# Redesigning a nanobody against a NadR/Ttd14 AAA domain protein

The target is a NadR/Ttd14 AAA domain-containing protein from the DPANN group, possibly a single domain of it: MYKIGLISTHGTGKTTLAYTIAGEFKKQGIKVKPIAEMATIAIERGFPINKGTTLEAQGWIFHTQSSLELEAEMYNYEVCICDRTVFDNFVYMINSLGEQKEYLEMVLGHMKLHPYNKLYLIPITNDEKELQEDGVRDTDLNFQRQIDIKLRNLLQDLKIEYIELPKPKSKDTLRQEWTKLIIENTLKDLGRKTLFDFDNKQDL

The starting binder is a 116-residue nanobody: QVQLQESGGGLVQAGGSLRLSCAASGNSLSGYATGWYRQAPGKEREFVAGIYSGITEYADSVKGRFTISRDNAKNTVYLQMNSLKPEDTAVYYCAAKDFKADKTYWGQGTQVTVSS

This is the structural model for those sequences.
């Protein structure tokens, strides 16, 4: 299974991108599994994920993410698109609880045994309207930036390979430019023809 | 299956403009990648422009001069060609790719001739 990890701080449009890409692969006849953000499911269950969070709540996020990724392998999906990974969920864990050496070892072990074929880092947009539509306050904008800095620092410190998505020329092209990049990279890695590879040389 | 019919070719002076149209019938172009190829006499067919879900791609030789677009209501793909040069002289072919069948459908082509 080809496993795509979308990593970012919150409020970057990651969920919309994940489902847009999943829809495009499905139109192409690729068996695709989107994995939802575990923090959203944790909130729905009444688990504290930020203020008042616990090692058990954050551990549940890690283990559930890991389990669903393994389950997707068992169902013979061709592509899996993760709306967060064990890695960026770990950044939220240590931001709230401080250093977690044993969970870091589990995260790195999961990534070694069950690697993401590509990790895509989504940059912050300066669109306050997008953040306000998610119910984000000015103090939450500082939280968004803190997570982005920690995520980037930890990627560098652990020498984790990733592709940072280029900042779009406008927000109207944001999904189109990023979607093209991820689809083209995935099609190449799968050994499939790319979006605009028409069979102009096949006469036989 | 999809049938493609090009129109809008002709003779034009260098620096002029033409708009090519590719009307599709037999199926919707929804979910197809569509584009234009061209073939000059004695040369291989070359990519000009493509469009898929609002995503566009252009050959370097036409970037900034040509614009591809699609009207889903008319089931038609367009190629706006501006600042035409004699080297743009070719037969222009419309193409549509069915990803599920891994098959490309071609139009019959339309002649574009750019005089100096």
């Amino acid at each position: 299974m080809y496993k795509i990890g979308l990593i970012s701080t919150h409020g970057t449009g990651k969920t919309t991108l994940a489902y847009t890409i999943a829809g495009e692969f499905k139109k192409q006849g690729i068996k695709v599994k989107p994995i939802a953000e575990m923090a959203t499911i944790a909130i729905e269950r009444g688990f504290p994920i930020n203020k008042g969070t616990t090692l058990e709540a954050q551990g549940w996020i890690f283990h559930t993410q890991s389990s669903l990724e393994l389950e997707a392998e068992m169902y013979n999906y061709e592509v899996c698109i993760c709306d967060r990974t064990v890695f960026d969920n770990f950044v939220y864990m240590i931001n709230s609880l401080g250093e977690q050496k044993e969970y870091l070892e589990m995260v790195l072990g999961h990534m070694k045994l069950h690697p993401y074929n590509k990790l895509y880092l989504i940059p912050i947009t300066n669109d306050e309207k997008e953040l306000q539509e998610d119910g984000v306050r000015d103090t939450d904008l500082n939280f968004q930036r803190q997570i982005d800095i920690k995520l980037r620092n930890l990627l560098q410190d652990l020498k984790i390979e990733y592709i940072e998505l280029p900042k779009p020329k406008s927000k109207d092209t944001l999904r189109q430019e990023w979607t093209k990049l991820i689809i083209e990279n995935t099609l190449k890695d799968l050994g499939r023809k790319t979006l605009f590879d028409f069979d102009n040389k096949q006469d036989l | 299956q999809v049938q493609l019919q090009e129109s809008g070719g002709g003779l034009v002076q260098a620096g002029g403009s033409l708009r090519l149209s590719c009307a599709a019938s037999g199926n919707s172009l929804s979910g197809y990648a569509t584009g234009w190829y061209r073939q000059a006499p004695g040369k291989e067919r070359e990519f000009v422009a493509g469009i898929y879900s609002g995503i566009t791609e252009y050959a370097d030789s036409v970037k900034g001069r040509f614009t591809i677009s699609r009207d889903n209501a008319k089931n038609t793909v367009y190629l706006q060609m501006n600042s035409l040069k004699p080297e743009d002289t070719a037969v222009y072919y419309c193409a549509a790719k069915d990803f599920k069948a891994d098959k490309t459908y071609w139009g019959q082509g339309t002649q574009v001739t750019v005089s100096s």

The site combines target helices bearing E24, Q28 and K180 with a loop that includes the hydrophobic L195, F196 and F198. Residues are numbered sequentially along each chain, without an antibody numbering scheme. Nothing here is measured: all structures and binding effects are model predictions.

A script picks the replacements, and each mutant is compared with the parent sequence, meaning the best design so far.

## 1. G31N

Binder G31, in CDR1, has no steady target contact. Does G31N improve predicted recognition of the target?

No, predicted recognition is about the same, and the parent sequence stays. N31 finds no steady partner either, which probably explains the result. Binder K97 and D102 gain contacts with target K193, to no clear benefit.

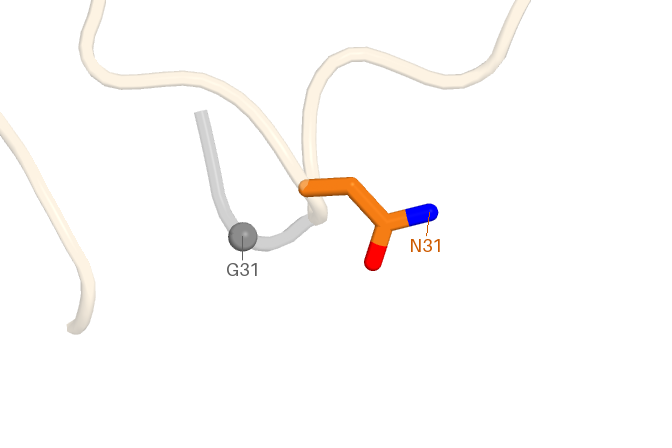
Binder G31N, old side chain gray and new orange, with no target residues (blue in other close-ups) near enough to draw. Each close-up shows one of several predicted models, with close polar atoms joined by dashes; the text goes by what most predictions agree on, which may be fewer bonds.

## 2. A95E and F99L

In the binder's CDR3, A95 rests against target F198, and F99 against target Q28 and L195. Are A95E and F99L tolerated without loss of predicted affinity?

No, computed affinity falls sharply, and the model cannot place the binder reliably. Burying a charge beside F198 is plausibly costly, though losing the F99 ring may also matter.

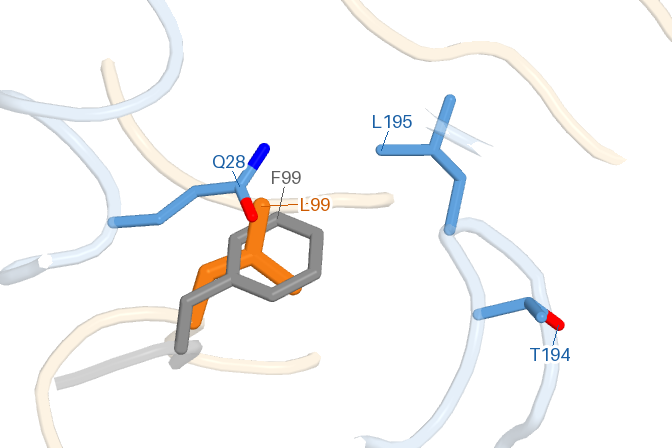
F99L overlaid on the parent's pose, with target Q28, T194 and L195.

## 3. G54Y, K97P and F99V

Binder G54, in CDR2, grazes target Q176. In CDR3, K97 hydrogen-bonds to the target backbone at T194 and D197 and touches F198, while binder F99 meets target Q28 and L195. Should the combination of G54Y, K97P and F99V be avoided?

Yes, predicted binding drops, and the pose becomes uncertain. Proline cannot donate lysine's hydrogen bonds, which is one possible cause among three simultaneous changes.

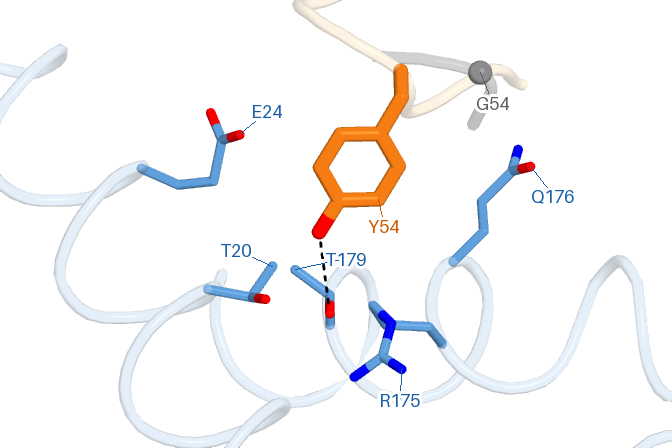
G54Y with target E24, R175, Q176 and T179.

## 4. A33G, Y52P and S53M

Binder A33, in CDR1, touches target F198. In CDR2, Y52 and S53 hydrogen-bond to target E24, and the tyrosine also lies against target L195 and F196. Do A33G, Y52P and S53M favour or disfavour modelled binding?

They strongly disfavour it in the model, leaving no dependable pose. The likely cost is losing an aromatic ring, two hydroxyls and a packing methyl group at once.

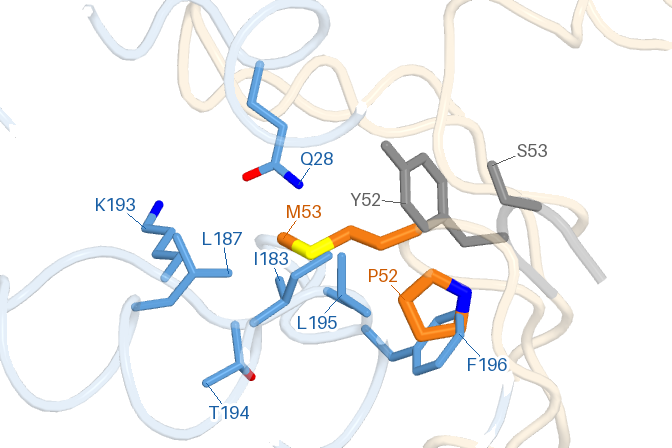
S53M and Y52P overlaid on the parent's pose, with target Q28, L195 and F196.

## 5. K97R

Binder K97 lies against target F198 and bonds to the backbone of T194 and D197. Can you order K97R without expecting to lose binding?

Yes, binding is predicted to improve, and this mutant becomes the parent sequence. R97 keeps the T194 bond and F198 contact, loses the D197 bond and adds packing against target K193. Binder framework residues R45 and W106 gain hydrogen bonds to the target backbone at N200 and D199, respectively. Arginine's broad, flat tip may seat the target loop better.

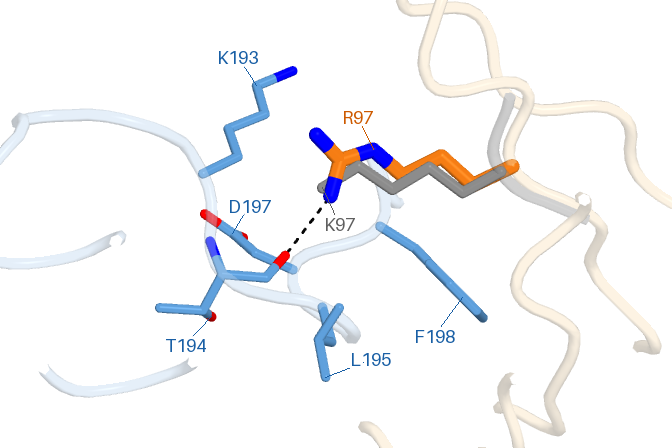
K97R with target K193, T194, D197 and F198.

## 6. G50I, Y52F and R97V

In the binder's CDR2, G50 brushes target F196, while Y52 bonds to target E24 and touches L195 and F196. Binder R97 holds target K193, T194 and F198. Do G50I, Y52F and R97V improve predicted recognition?

No, predicted recognition is far worse, with no convincing pose. Valine lacks arginine's reach, and isoleucine may crowd F196, but neither effect is isolated.

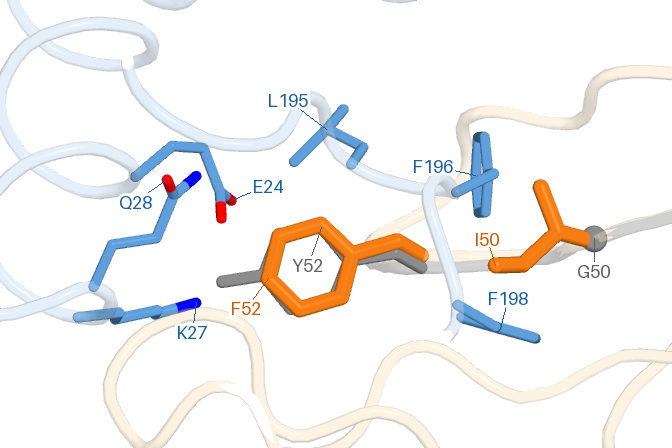
Y52F and G50I overlaid on the parent's pose, with target E24, L195, F196 and F198.

## 7. I55D, R97I and D102T

Binder I55, in CDR2, sits against target K180, L195 and F196. In CDR3, R97 grips the target loop and D102 forms a salt bridge with target K193. Does predicted affinity survive I55D, R97I and D102T?

No, the computed loss is large, and the binder's placement is unreliable. Putting a carboxylate beside hydrophobic residues while removing two polar anchors probably accounts for it.

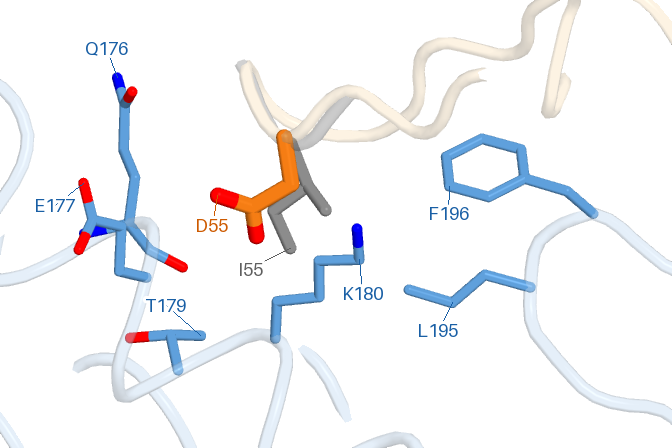
I55D overlaid on the parent's pose, with target K180, L195 and F196.

## 8. T34L, Y52F and I55L

Binder T34, in CDR1, only skims target F196 and F198. Binder Y52 and I55 both touch target L195 and F196, with the tyrosine bonding to E24 and the isoleucine meeting K180. Should you steer clear of T34L, Y52F and I55L?

No, together they boost predicted binding, and all are carried forward. F52 loses the E24 bond but keeps its hydrophobic partners and adds target K27 and Q28. L55 shifts to target Q176 and T179, L34 remains marginal, and binder E57 loses its packing against target K180. The tyrosine hydroxyl appears dispensable here, and broader packing on the helices may explain the gain.

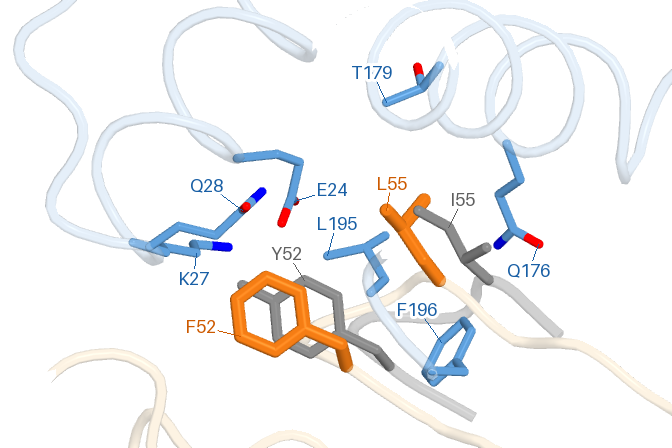
Y52F and I55L with target K27, Q28, Q176, T179, L195 and F196.

## 9. F52L, R97K and D102E

Binder F52 spans target K27, Q28, L195 and F196. Binder R97 now bonds to the target backbone at T194 and L195, and binder D102 pairs with target K193. Which way do F52L, R97K and D102E push modelled binding?

They heavily disfavour it, and the model finds no trustworthy pose. Each replacement looks conservative, but together they remove a ring, undo the helpful arginine and lengthen a salt-bridge partner. Shape seems to matter even when charge is preserved.

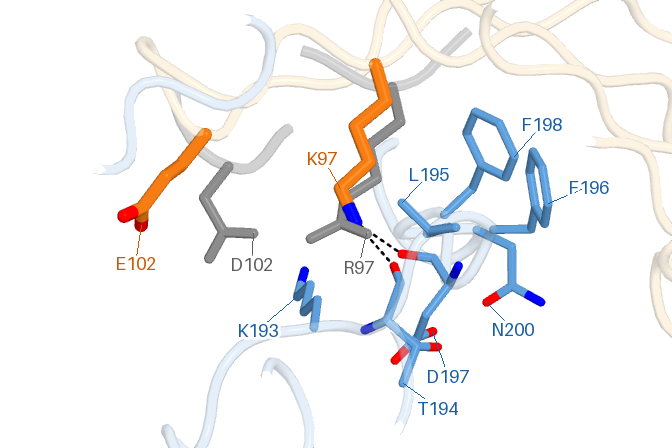
R97K and D102E with target K193, T194, L195 and F198.

## 10. T104Y

Binder T104, in CDR3, contacts target F198. Is T104Y safe to order, as far as predicted binding goes?

No, binding is expected to drop. Y104 keeps F198, touches target D199 and hydrogen-bonds to target K193, but binder R97 loses its bond to the target's L195 backbone. The larger ring may gain its contacts at a neighbour's expense.

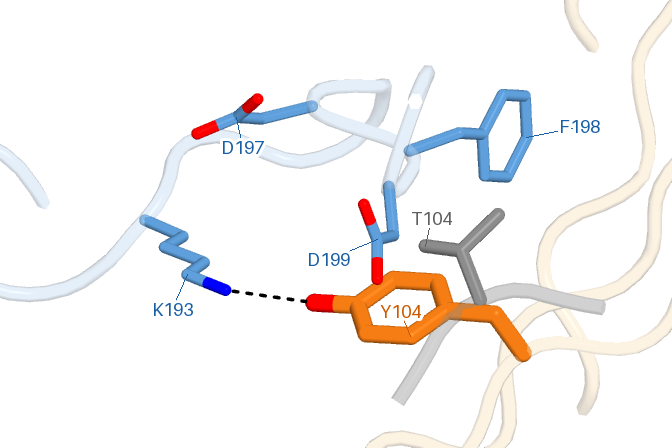
T104Y with target K193, D197, F198 and D199.

## 11. G31N, G54T and E57K

Binder G31 has no steady partner. In CDR2, the G54 backbone bonds to target Q176, while E57 touches target F196 and forms a salt bridge with K180. Do G31N, G54T and E57K confer better predicted recognition?

Yes, predicted recognition improves, giving a new parent sequence. N31 grazes target K27, T54 retains the backbone bond, and K57 keeps F196 but loses the salt bridge. That bridge is apparently not essential, although the contacts do not explain the gain.

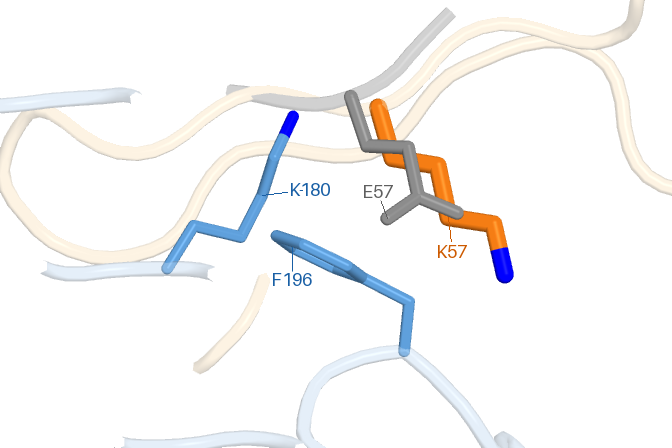
E57K with target K180 and F196.

## 12. G35K, T54Y and T56S

Binder G35, in CDR1, lightly touches target F198. In CDR2, T54 and T56 make backbone hydrogen bonds with target Q176 and K180, respectively. Are G35K, T54Y and T56S tolerated?

No, predicted affinity falls steeply, and no reliable pose emerges. Lysine may not fit beside F198. Tyrosine at binder position 54 has now appeared in two poorer mutants, but never alone.

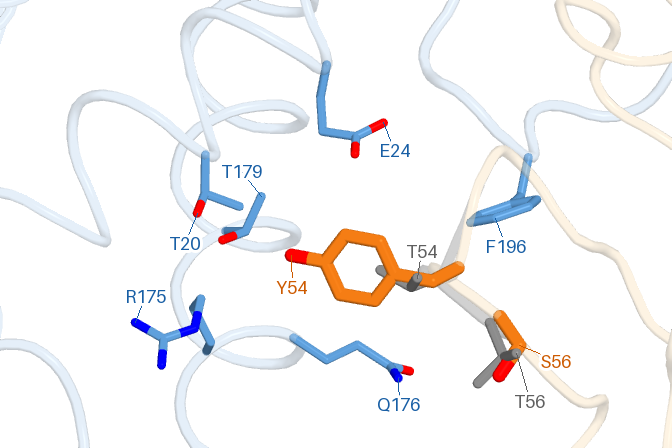
T54Y and T56S with target E24, Q176, T179 and F196.

## 13. A95S

Binder A95 presents its methyl group to target F198. Should A95S be avoided?

Yes, modelled binding drops. S95 still touches F198, but the salt bridge between binder D102 and target K193 disappears. This spot seems to prefer a nonpolar side chain, which also fits the mutant containing A95E.

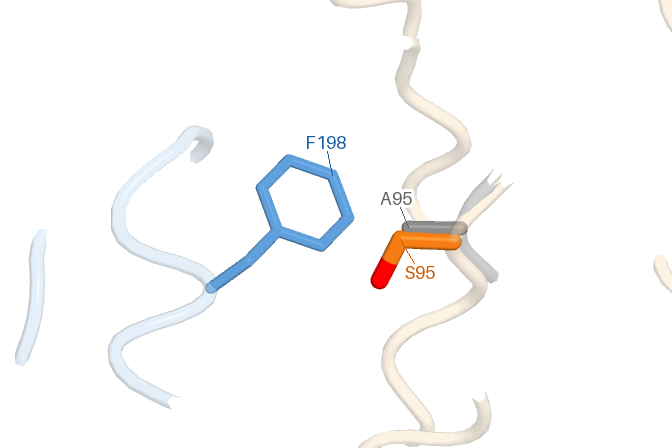
A95S with target F198.

## 14. A101L

Binder A101, in CDR3, makes no lasting target contact. Does A101L favour or disfavour predicted binding?

It does neither in the model, so alanine stays. Binder T56 gains a hydrogen bond to target Q176, but L101 remains unengaged, probably leaving its extra bulk with nothing to cover.

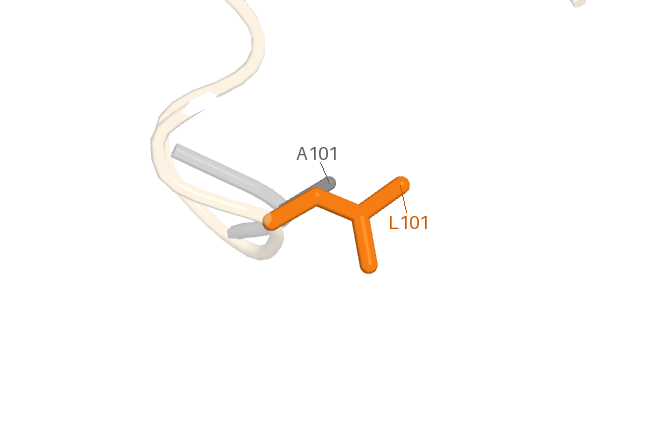
A101L, with no target residue near enough to draw.

## 15. S30I and Y32W

Neither S30 nor Y32, in the binder's CDR1, contacts the target steadily. Can you order S30I with Y32W and expect to keep binding?

Yes, binding is predicted to improve, and both join the parent sequence. Neither new side chain gains a steady contact, but binder N31 now packs against target K27, and binder K100 against target G29. The benefit may be indirect, through the shape of the binder's loops.

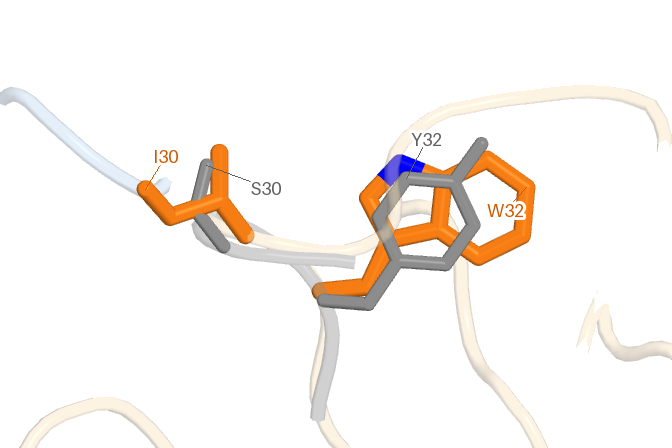
S30I and Y32W, with no target residue near enough to draw.

## 16. A33I, T54S and L55I

Binder A33 meets target F198, binder T54 skims target E24 and Q176, and binder L55 lies along target Q176, T179 and K180. Do A33I, T54S and L55I improve predicted recognition?

No, predicted recognition is much worse. I33 reaches target L195, F196 and F198, and I55 also touches L195 and F196, while S54 remains marginal. However, binder T56 loses its bond with target K180, and binder F99 loses L195. Since earlier parents accommodated I55, crowding by I33 is a plausible but unproven cause.

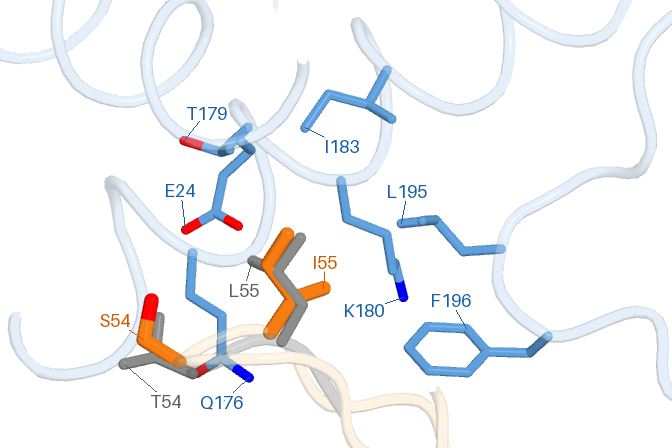
L55I and T54S with target E24, Q176, T179, K180, L195 and F196.

## What this target wants from a binder

Mutant 15 is the best design, with far better predicted binding than the start. It carries S30I, G31N, Y32W, T34L, Y52F, G54T, I55L, E57K and K97R.

Its sequence is: QVQLQESGGGLVQAGGSLRLSCAASGNSLINWALGWYRQAPGKEREFVAGIFSTLTKYADSVKGRFTISRDNAKNTVYLQMNSLKPEDTAVYYCAARDFKADKTYWGQGTQVTVSS

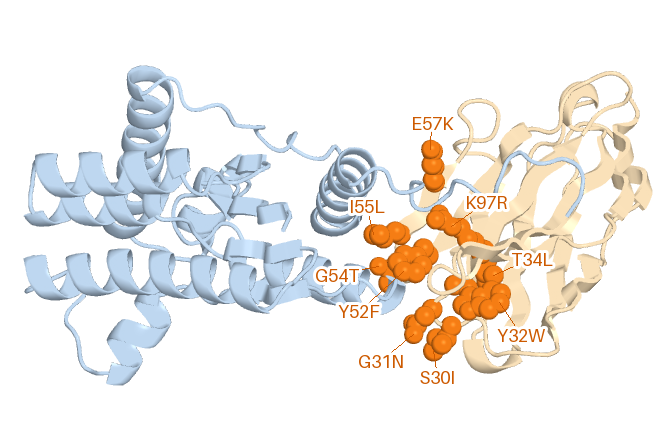
The final complex, with the target pale blue, the binder pale orange and side chains that differ from the start as orange spheres.

The predictions favour a close fit around target F198, built from the binder's small A33, A95 and T104 and aromatic Y37 and W106. Target L195 and F196 are covered by the binder's aromatic F47, F52 and F99. At binder position 97, arginine is preferred to lysine and bonds to the target loop's backbone, while the binder's acidic D102 pairs with target K193.

Along the helices, the favoured binder packs with F52 and L55 and hydrogen-bonds through S53 and the T56 backbone. Bulky hydrophobic residues at binder positions 30 and 32 appear to help as a pair.

The predictions argue most directly against a polar residue at binder position 95 and a large ring at 104. More tentatively, because these changes came in combinations, they discourage bulk at 33, 35, 50 or 54, an acid at 55, and losing the rings at 52 and 99 or the long basic side chain at 97.